User: The target is 8-oxo-dGTP diphosphatase from a Clostridiales bacterium: MSEGHGEILVVAALIAGPPHNGLPTWLLTRRSTPGAGYGQWELPGGKVEPGESPADALVRELQEELSITARIGRRRHVLSYKYPARRVILISFEVESEEKTWQLSVHDEARFVTAAEALTLPLLPADFYLFDDLMN

The starting minibinder is: DSEEDFERFLIEGLEKMLEEYIENGKFSPKEKKFYFDSSNEEDMEEFLEKVREYFGDEFYELIKSFFEDNPDLKIYIIFN

Structure prediction before any mutation:
């Protein structure tokens, strides 16, 4: 199916955790809802809805998915990746959270991982490129 | 929303430019990707010159302004 406006805009959060062996860590979550991507790991986030800025979408998604009040920082990545059904434009943001624990709604696990650890997990394809960048 | 539309507009434009350059043999992407780090001044100047040559001044100014507002941004366009 073709849409005149094409691509789906998605936002994702880079939430830093405690360093591990001097290496940065970021929060990953594992999808638990039935459907495409079930059981795969991803950065928390979601689609930008009509009339919503990317930063506002990320605040909303983090409240919905993790029950946190997020402060959205700078953009780190813009990534265009073509999935079989559609093209996705993913924007990653640095995010700060005062909460240190999460109440998960659509995920069954949340874990702080280094980029090297993330690359060993079953990641959604687009997230692989973000963590490959974060390795360096 | 103008901010949502801008990012889509930016990436769709860059993808169109890159597809044409690949088809014309002017660009051969390594590992089927285009990568750009806006913090590298030499790469930024080279990139913006290509944008200006392909799209003209109006789009060039939009892209330049976007990167001024978003320093140290990394862009990946994956051609699968």

All structures and effects on binding here are computed predictions, not measurements.

The first mutant combines E4P, E12A and L73E. Binder E4 touches target L9 and V48, E12 sits by target E7, and loop residue L73 lies along target R75 to V78. How does it fare?

Reply: It ranks worse than the start, which remains the reference. No reliable binding pose emerges. Putting a charge in place of L73 may spoil its packing, but the substitutions cannot be separated.

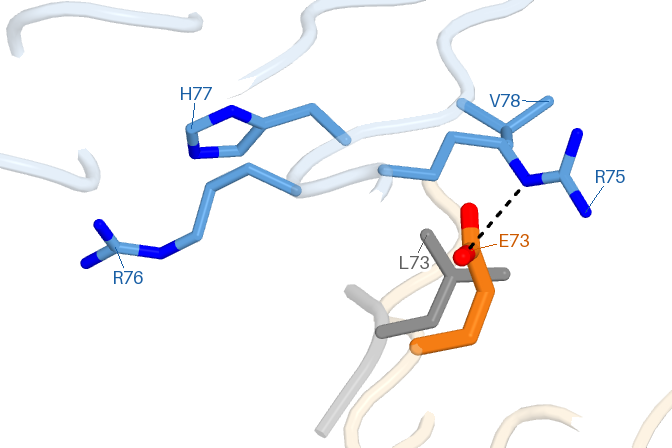
L73E beside target R75 to V78, with the old side chain gray, the new one orange and target residues blue. Throughout, dashed lines are the polar contacts of just the one model drawn; the discussion ignores those that don't recur across predictions.

User: What about E7Q with N70Y? Binder E7, in the first helix, forms a salt bridge with target R75 and touches I91. Binder N70 hydrogen bonds to the same arginine.

Reply: Computed binding goes down, and the binder cannot be placed with confidence. Altering two partners of target R75 may loosen an anchor.

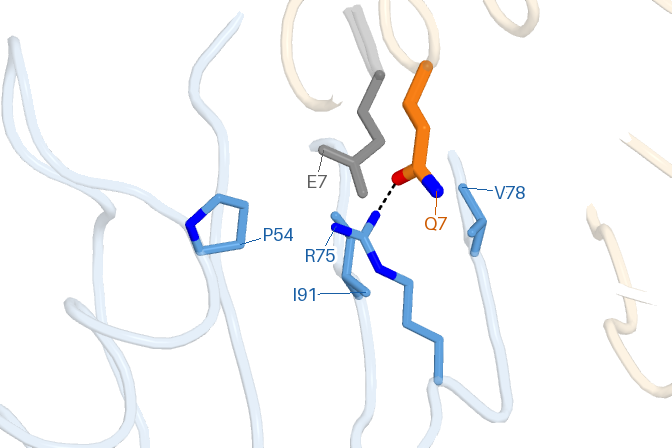
E7Q near target R75, V78 and I91.

User: And I75Y, Y76I and I78M, in the binder's second strand? I75 grazes target V78, Y76 touches target L79 and hydrogen bonds to D133, and I78 rests against target Y81 and Y129.

Reply: This mutant scores below the reference. The strand still pairs with the target's backbone and Y75 contacts target V78, but hydrogen bonds to target D133 and R74 disappear. Which substitution costs most is unclear.

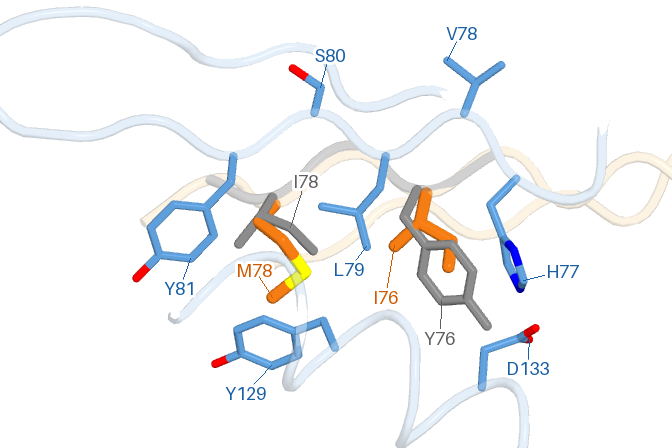
Y76I and I78M with target L79, Y81, Y129 and D133.

User: Next are E3Q, E4Y and E15Q. E3 brushes target S53 and P54, E4 touches target L9 and V48, and helical E15 bonds with target S80 and R87, close to target E7.

Reply: The ranking hardly moves, so the reference stays. Y4 adds target P54, while Q3 makes no lasting contact. Q15 loses the salt bridge to target R87 but hydrogen bonds to target E7, perhaps an even trade.

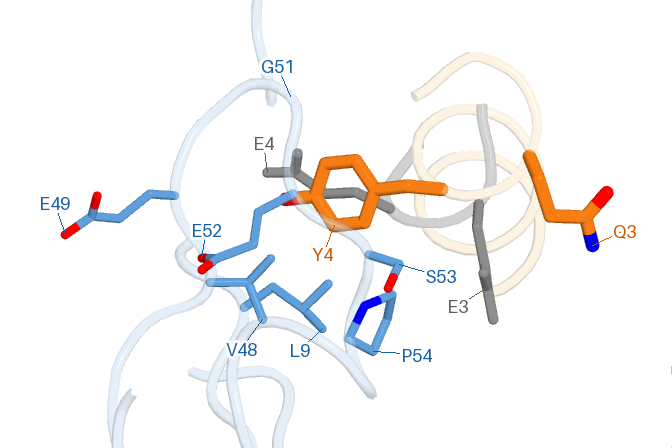
E4Y and E3Q near target L9, V48, S53 and P54.

User: How about I11M, N70W and D72E? Helical I11 sits against target V78 and I89, N70 hydrogen bonds to target R75, and D72's backbone bonds to target R74.

Reply: It is a poorer predicted binder. M11 and E72 keep the same partners, while W70 leans on target R75 without the hydrogen bond. That loss or the added bulk could be responsible.

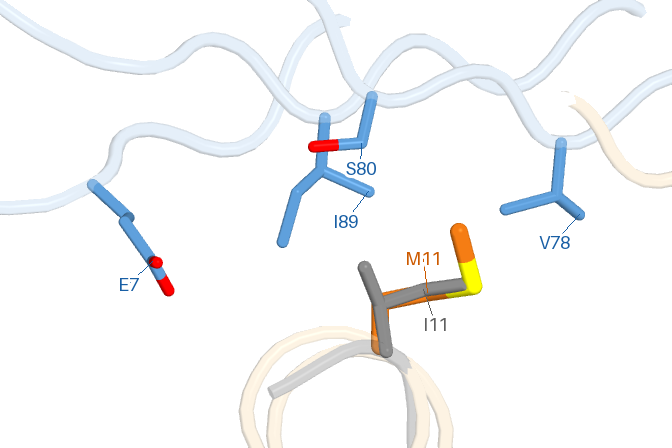
I11M against target V78 and I89.

User: What does Y76I do alone? The tyrosine lies against target L79 and hydrogen bonds to D133.

Reply: It ranks better and becomes the reference. I76 keeps the packing and strand pairing, binder Y35 takes over hydrogen bonding to target D133, and binder K33 forms a salt bridge with target D132. Isoleucine's preference for strands may help. The earlier triple mutant probably suffered from I75Y, I78M or the combination.

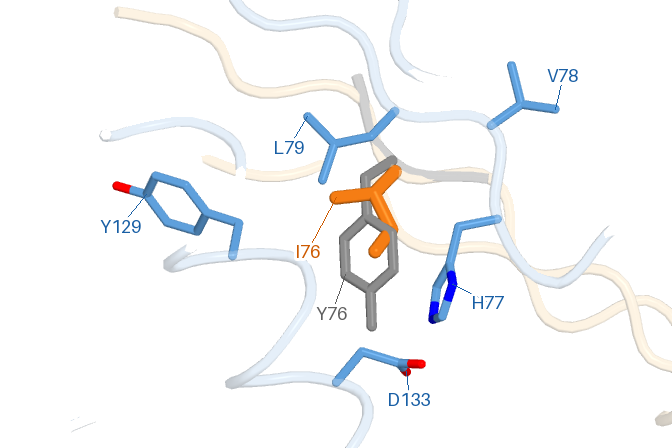
Y76I beside target L79 and D133.

User: And Y21F, at a first-helix position with no lasting target contact?

Reply: Computed binding is essentially unchanged, and the substitution is not kept. F21 also stays clear of the target.

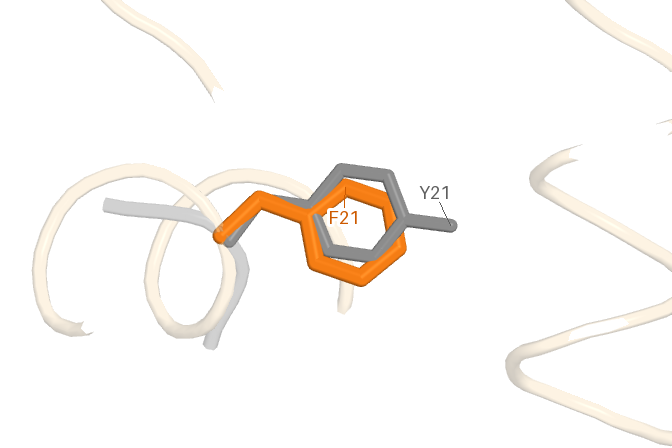
Y21F, with no target residue close enough to draw.

User: What of I11P with L73F? I11 touches target V78 and I89, and L73 lines target R75 to V78.

Reply: This ranks far worse, with no dependable pose. Proline lacks the backbone hydrogen a helix needs, and phenylalanine may crowd the loop. Either could disrupt docking.

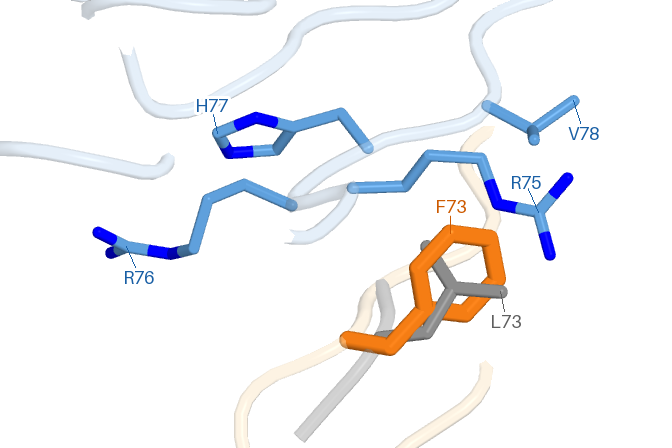
L73F beside target R75 to V78.

User: Now take E4S and G13A. Loop residue E4 only skims target L9 and G51 to P54, and helical G13 has no stable target contact.

Reply: The mutant is predicted to bind more tightly, and both substitutions carry forward. S4 settles against target P54. A13 stays off the interface but may steady the helix, as alanine often does in place of glycine.

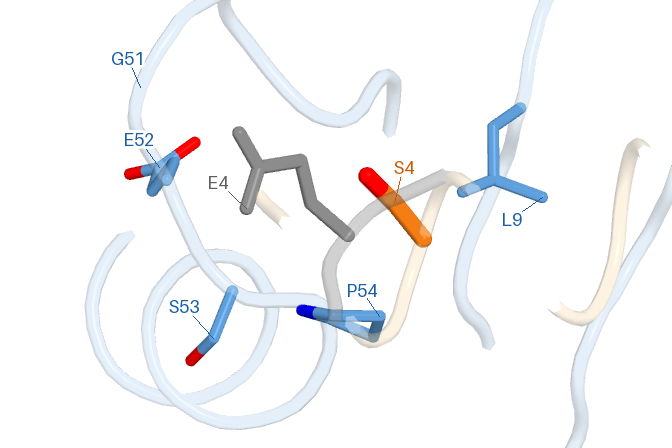
E4S near target L9 and G51 to P54.

User: Does E19D matter? This helix residue has no persistent target partner.

Reply: It scores level with the reference, which stays. D19 finds no partner either, and the charge is conserved.

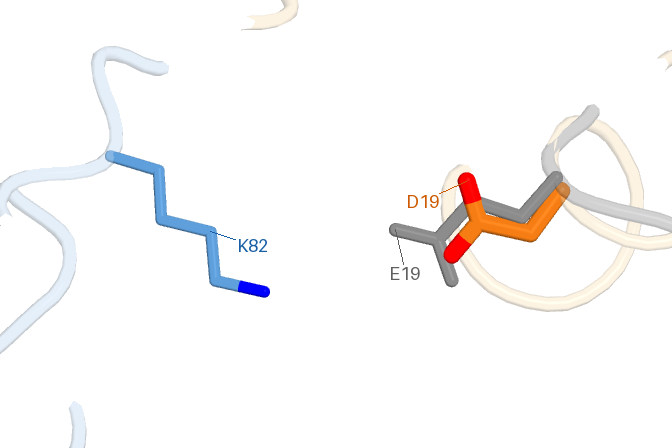
E19D near target K82.

User: What about D1S, K74R and I77L? D1 is off the interface. In the strand, K74 forms a salt bridge with target D133, and I77 touches target S80.

Reply: Computed binding goes up, making this the reference. Binder R74 keeps the bridge, L77 only grazes target S80, and S1 stays free. Binder F66 and N70 now press against target R75, and E12 no longer sits by the like-charged target E7. These shifts may help, though no single substitution can be credited.

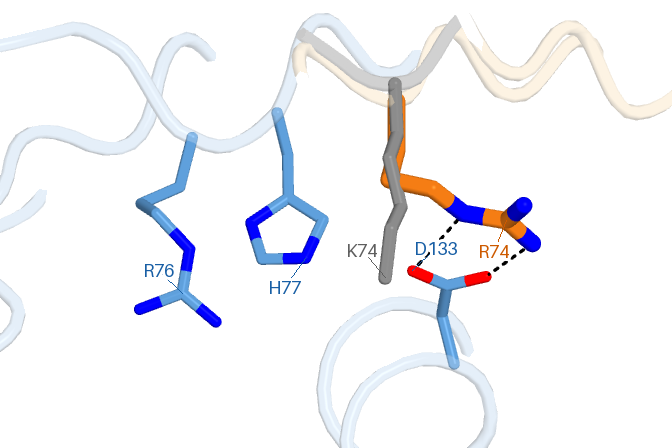
K74R with target R76, H77 and D133.

User: And I11V with I78G? I11 contacts target V78, S80 and I89, while I78 meets target Y81 and Y129.

Reply: It is predicted to bind more weakly. V11 no longer reaches target V78, and G78 loses both tyrosines while keeping its backbone pairing. Reduced hydrophobic packing is the likely cost.

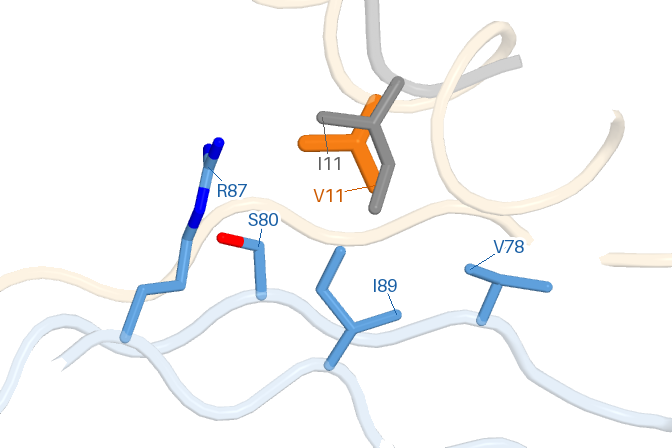
I11V near target V78, S80 and I89.

User: How do F36L and R74K fare? F36, in the first strand, has no regular target contact, and binder R74 pairs with target D133.

Reply: They rank about the same, and neither is kept. L36 remains off the interface. K74 loses the salt bridge, touches target H77 and approaches the positive target R76. The contacts do not explain why this is tolerated.

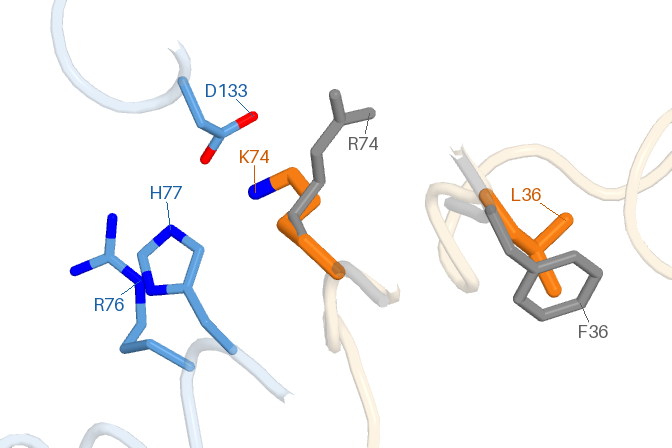
R74K and F36L, with target R76, H77 and D133.

User: Next, S4F and R8K. S4 touches target P54, and helical R8 forms a salt bridge with target E7.

Reply: This is a better predicted binder and becomes the reference. K8 gives up the bridge and lies against target I89, while F4 holds no stable contact. The new packing may help, but the cause is uncertain.

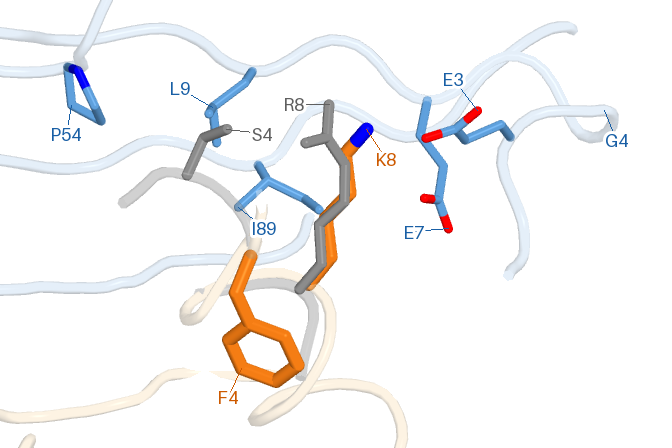
R8K and S4F near target E7, L9, P54 and I89.

User: What about E7A, E19K and Y35S? Binder E7 pairs with target R75 and touches V78 and I91. E19 has no partner, and Y35 brushes target D132 and D133.

Reply: It scores below the reference. A7 merely grazes target I89, and neither K19 nor S35 engages. Binder E3 picks up a salt bridge to target R75, but probably cannot replace the combined charge and packing of binder E7.

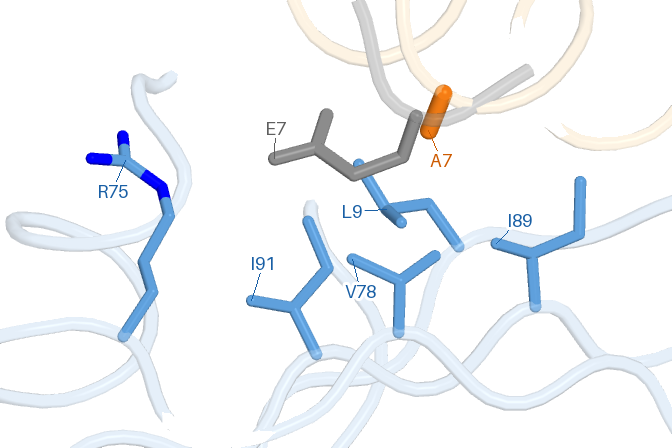
E7A near target R75, V78, I89 and I91.

User: And F4S with Y21F? Neither old residue holds on to the target.

Reply: Computed binding drops sharply. S4 regains target P54 and F21 stays free, but binder E7, I11 and F66 lose packing against target V78, S80 and R75, respectively. Y21F was neutral earlier and S4 belonged to an improved mutant, so the effect seems to depend on the surrounding sequence.

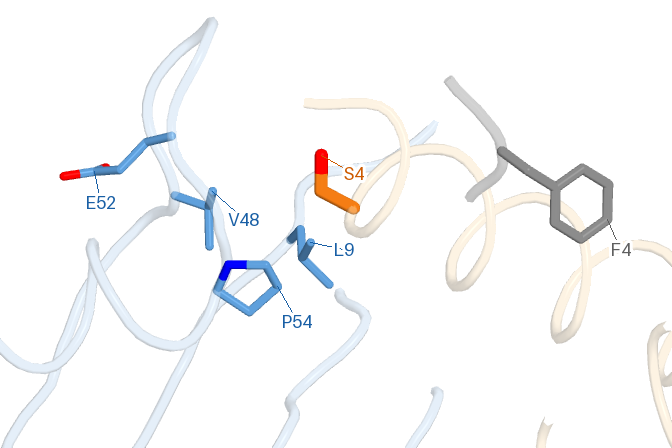
F4S near target L9, V48 and P54, with the old binder laid onto the new pose.

User: What does I78D do? The isoleucine rests against target Y81 and Y129.

Reply: It ranks worse. D78 retains the backbone pairing and target Y81 but loses Y129. A short, charged side chain probably suits this aromatic patch poorly.

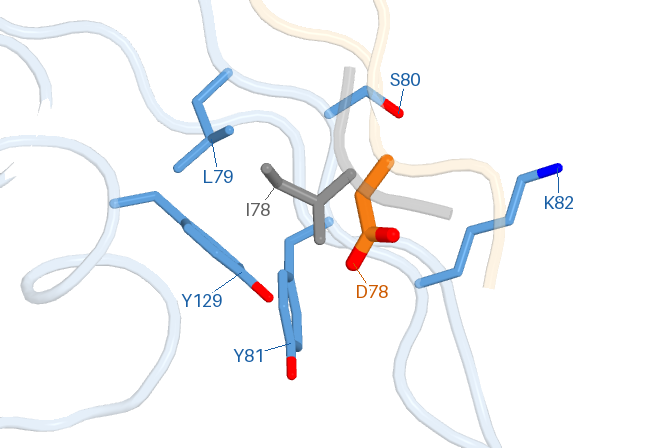
I78D beside target Y81 and Y129.

User: How about E19K with R74K? E19 has no target partner, while binder R74 lies against target D133 in a salt bridge.

Reply: It is predicted to bind much more weakly. K19 stays free, and K74 keeps the bridge but shifts its packing to target H77. Binder F66 and N70 stop pressing against target R75, which may contribute.

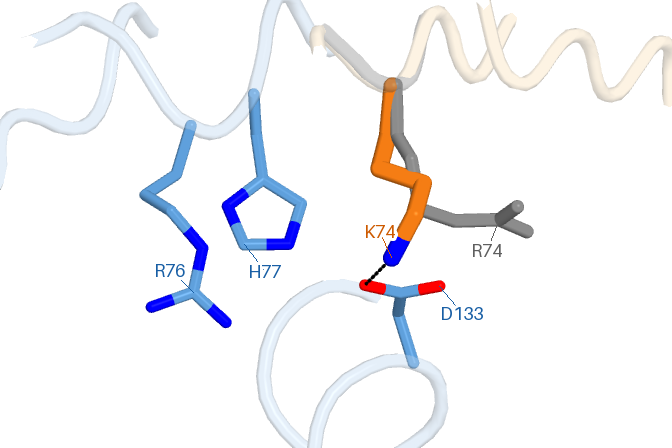
R74K beside target R76, H77 and D133.

User: And K30G with R74K? K30 is in a loop without lasting target contact, and binder R74 again starts against target D133.

Reply: This scores far below the reference. G30 makes no contact, and K74 keeps its partners and adds target H77, so the contacts offer no explanation. Glycine might loosen the fold.

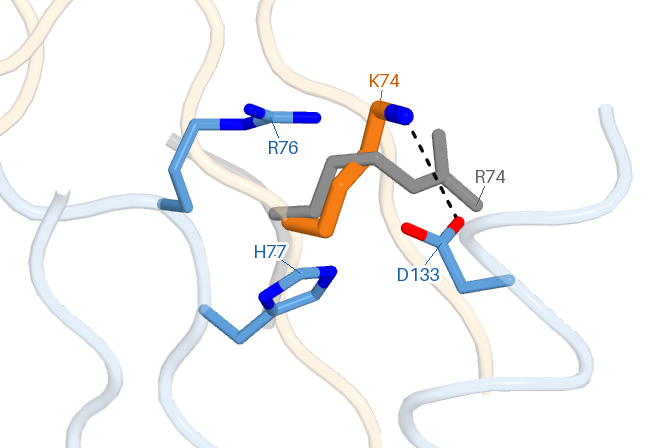
R74K with target R76, H77 and D133.

User: Which design is best overall?

Reply: The reference carrying D1S, E4F, R8K, G13A, K74R, Y76I and I77L ranks far better than the start and has a confidently predicted interface: SSEFDFEKFLIEALEKMLEEYIENGKFSPKEKKFYFDSSNEEDMEEFLEKVREYFGDEFYELIKSFFEDNPDLRIILIFN

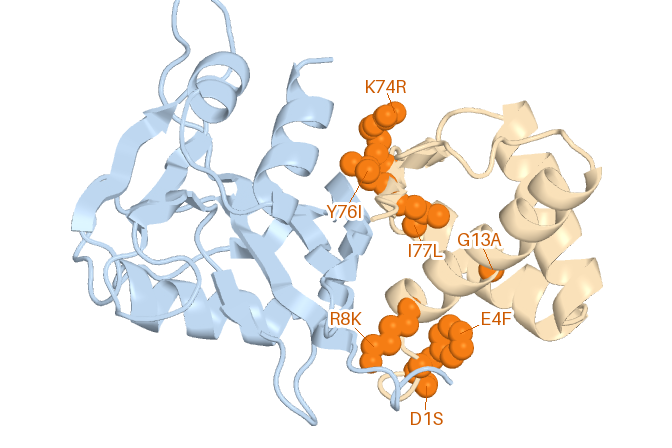
The final complex, with the target pale blue, the binder pale orange and side chains that differ from the start as orange spheres.

User: What does this target want from a binder?

Reply: The predictions favor a strand whose positions 74, 76 and 78 pair with the backbone of target R76, V78 and S80. Isoleucine suits 76, against target L79, and 78, against target Y81 and Y129. Arginine looks safer than lysine at 74, facing target D133, although lysine is tolerated in some sequences and the swap is never isolated.

Around that strand, they favor binder E7 and N70 beside target R75, with hydrophobic I11 and L73 covering target V78. They disfavor aspartate at 78. With less certainty, because the substitutions come in groups, they also disfavor shrinking 11 or 78, removing the charge at 7, proline in the first helix, and charged or aromatic replacements for L73.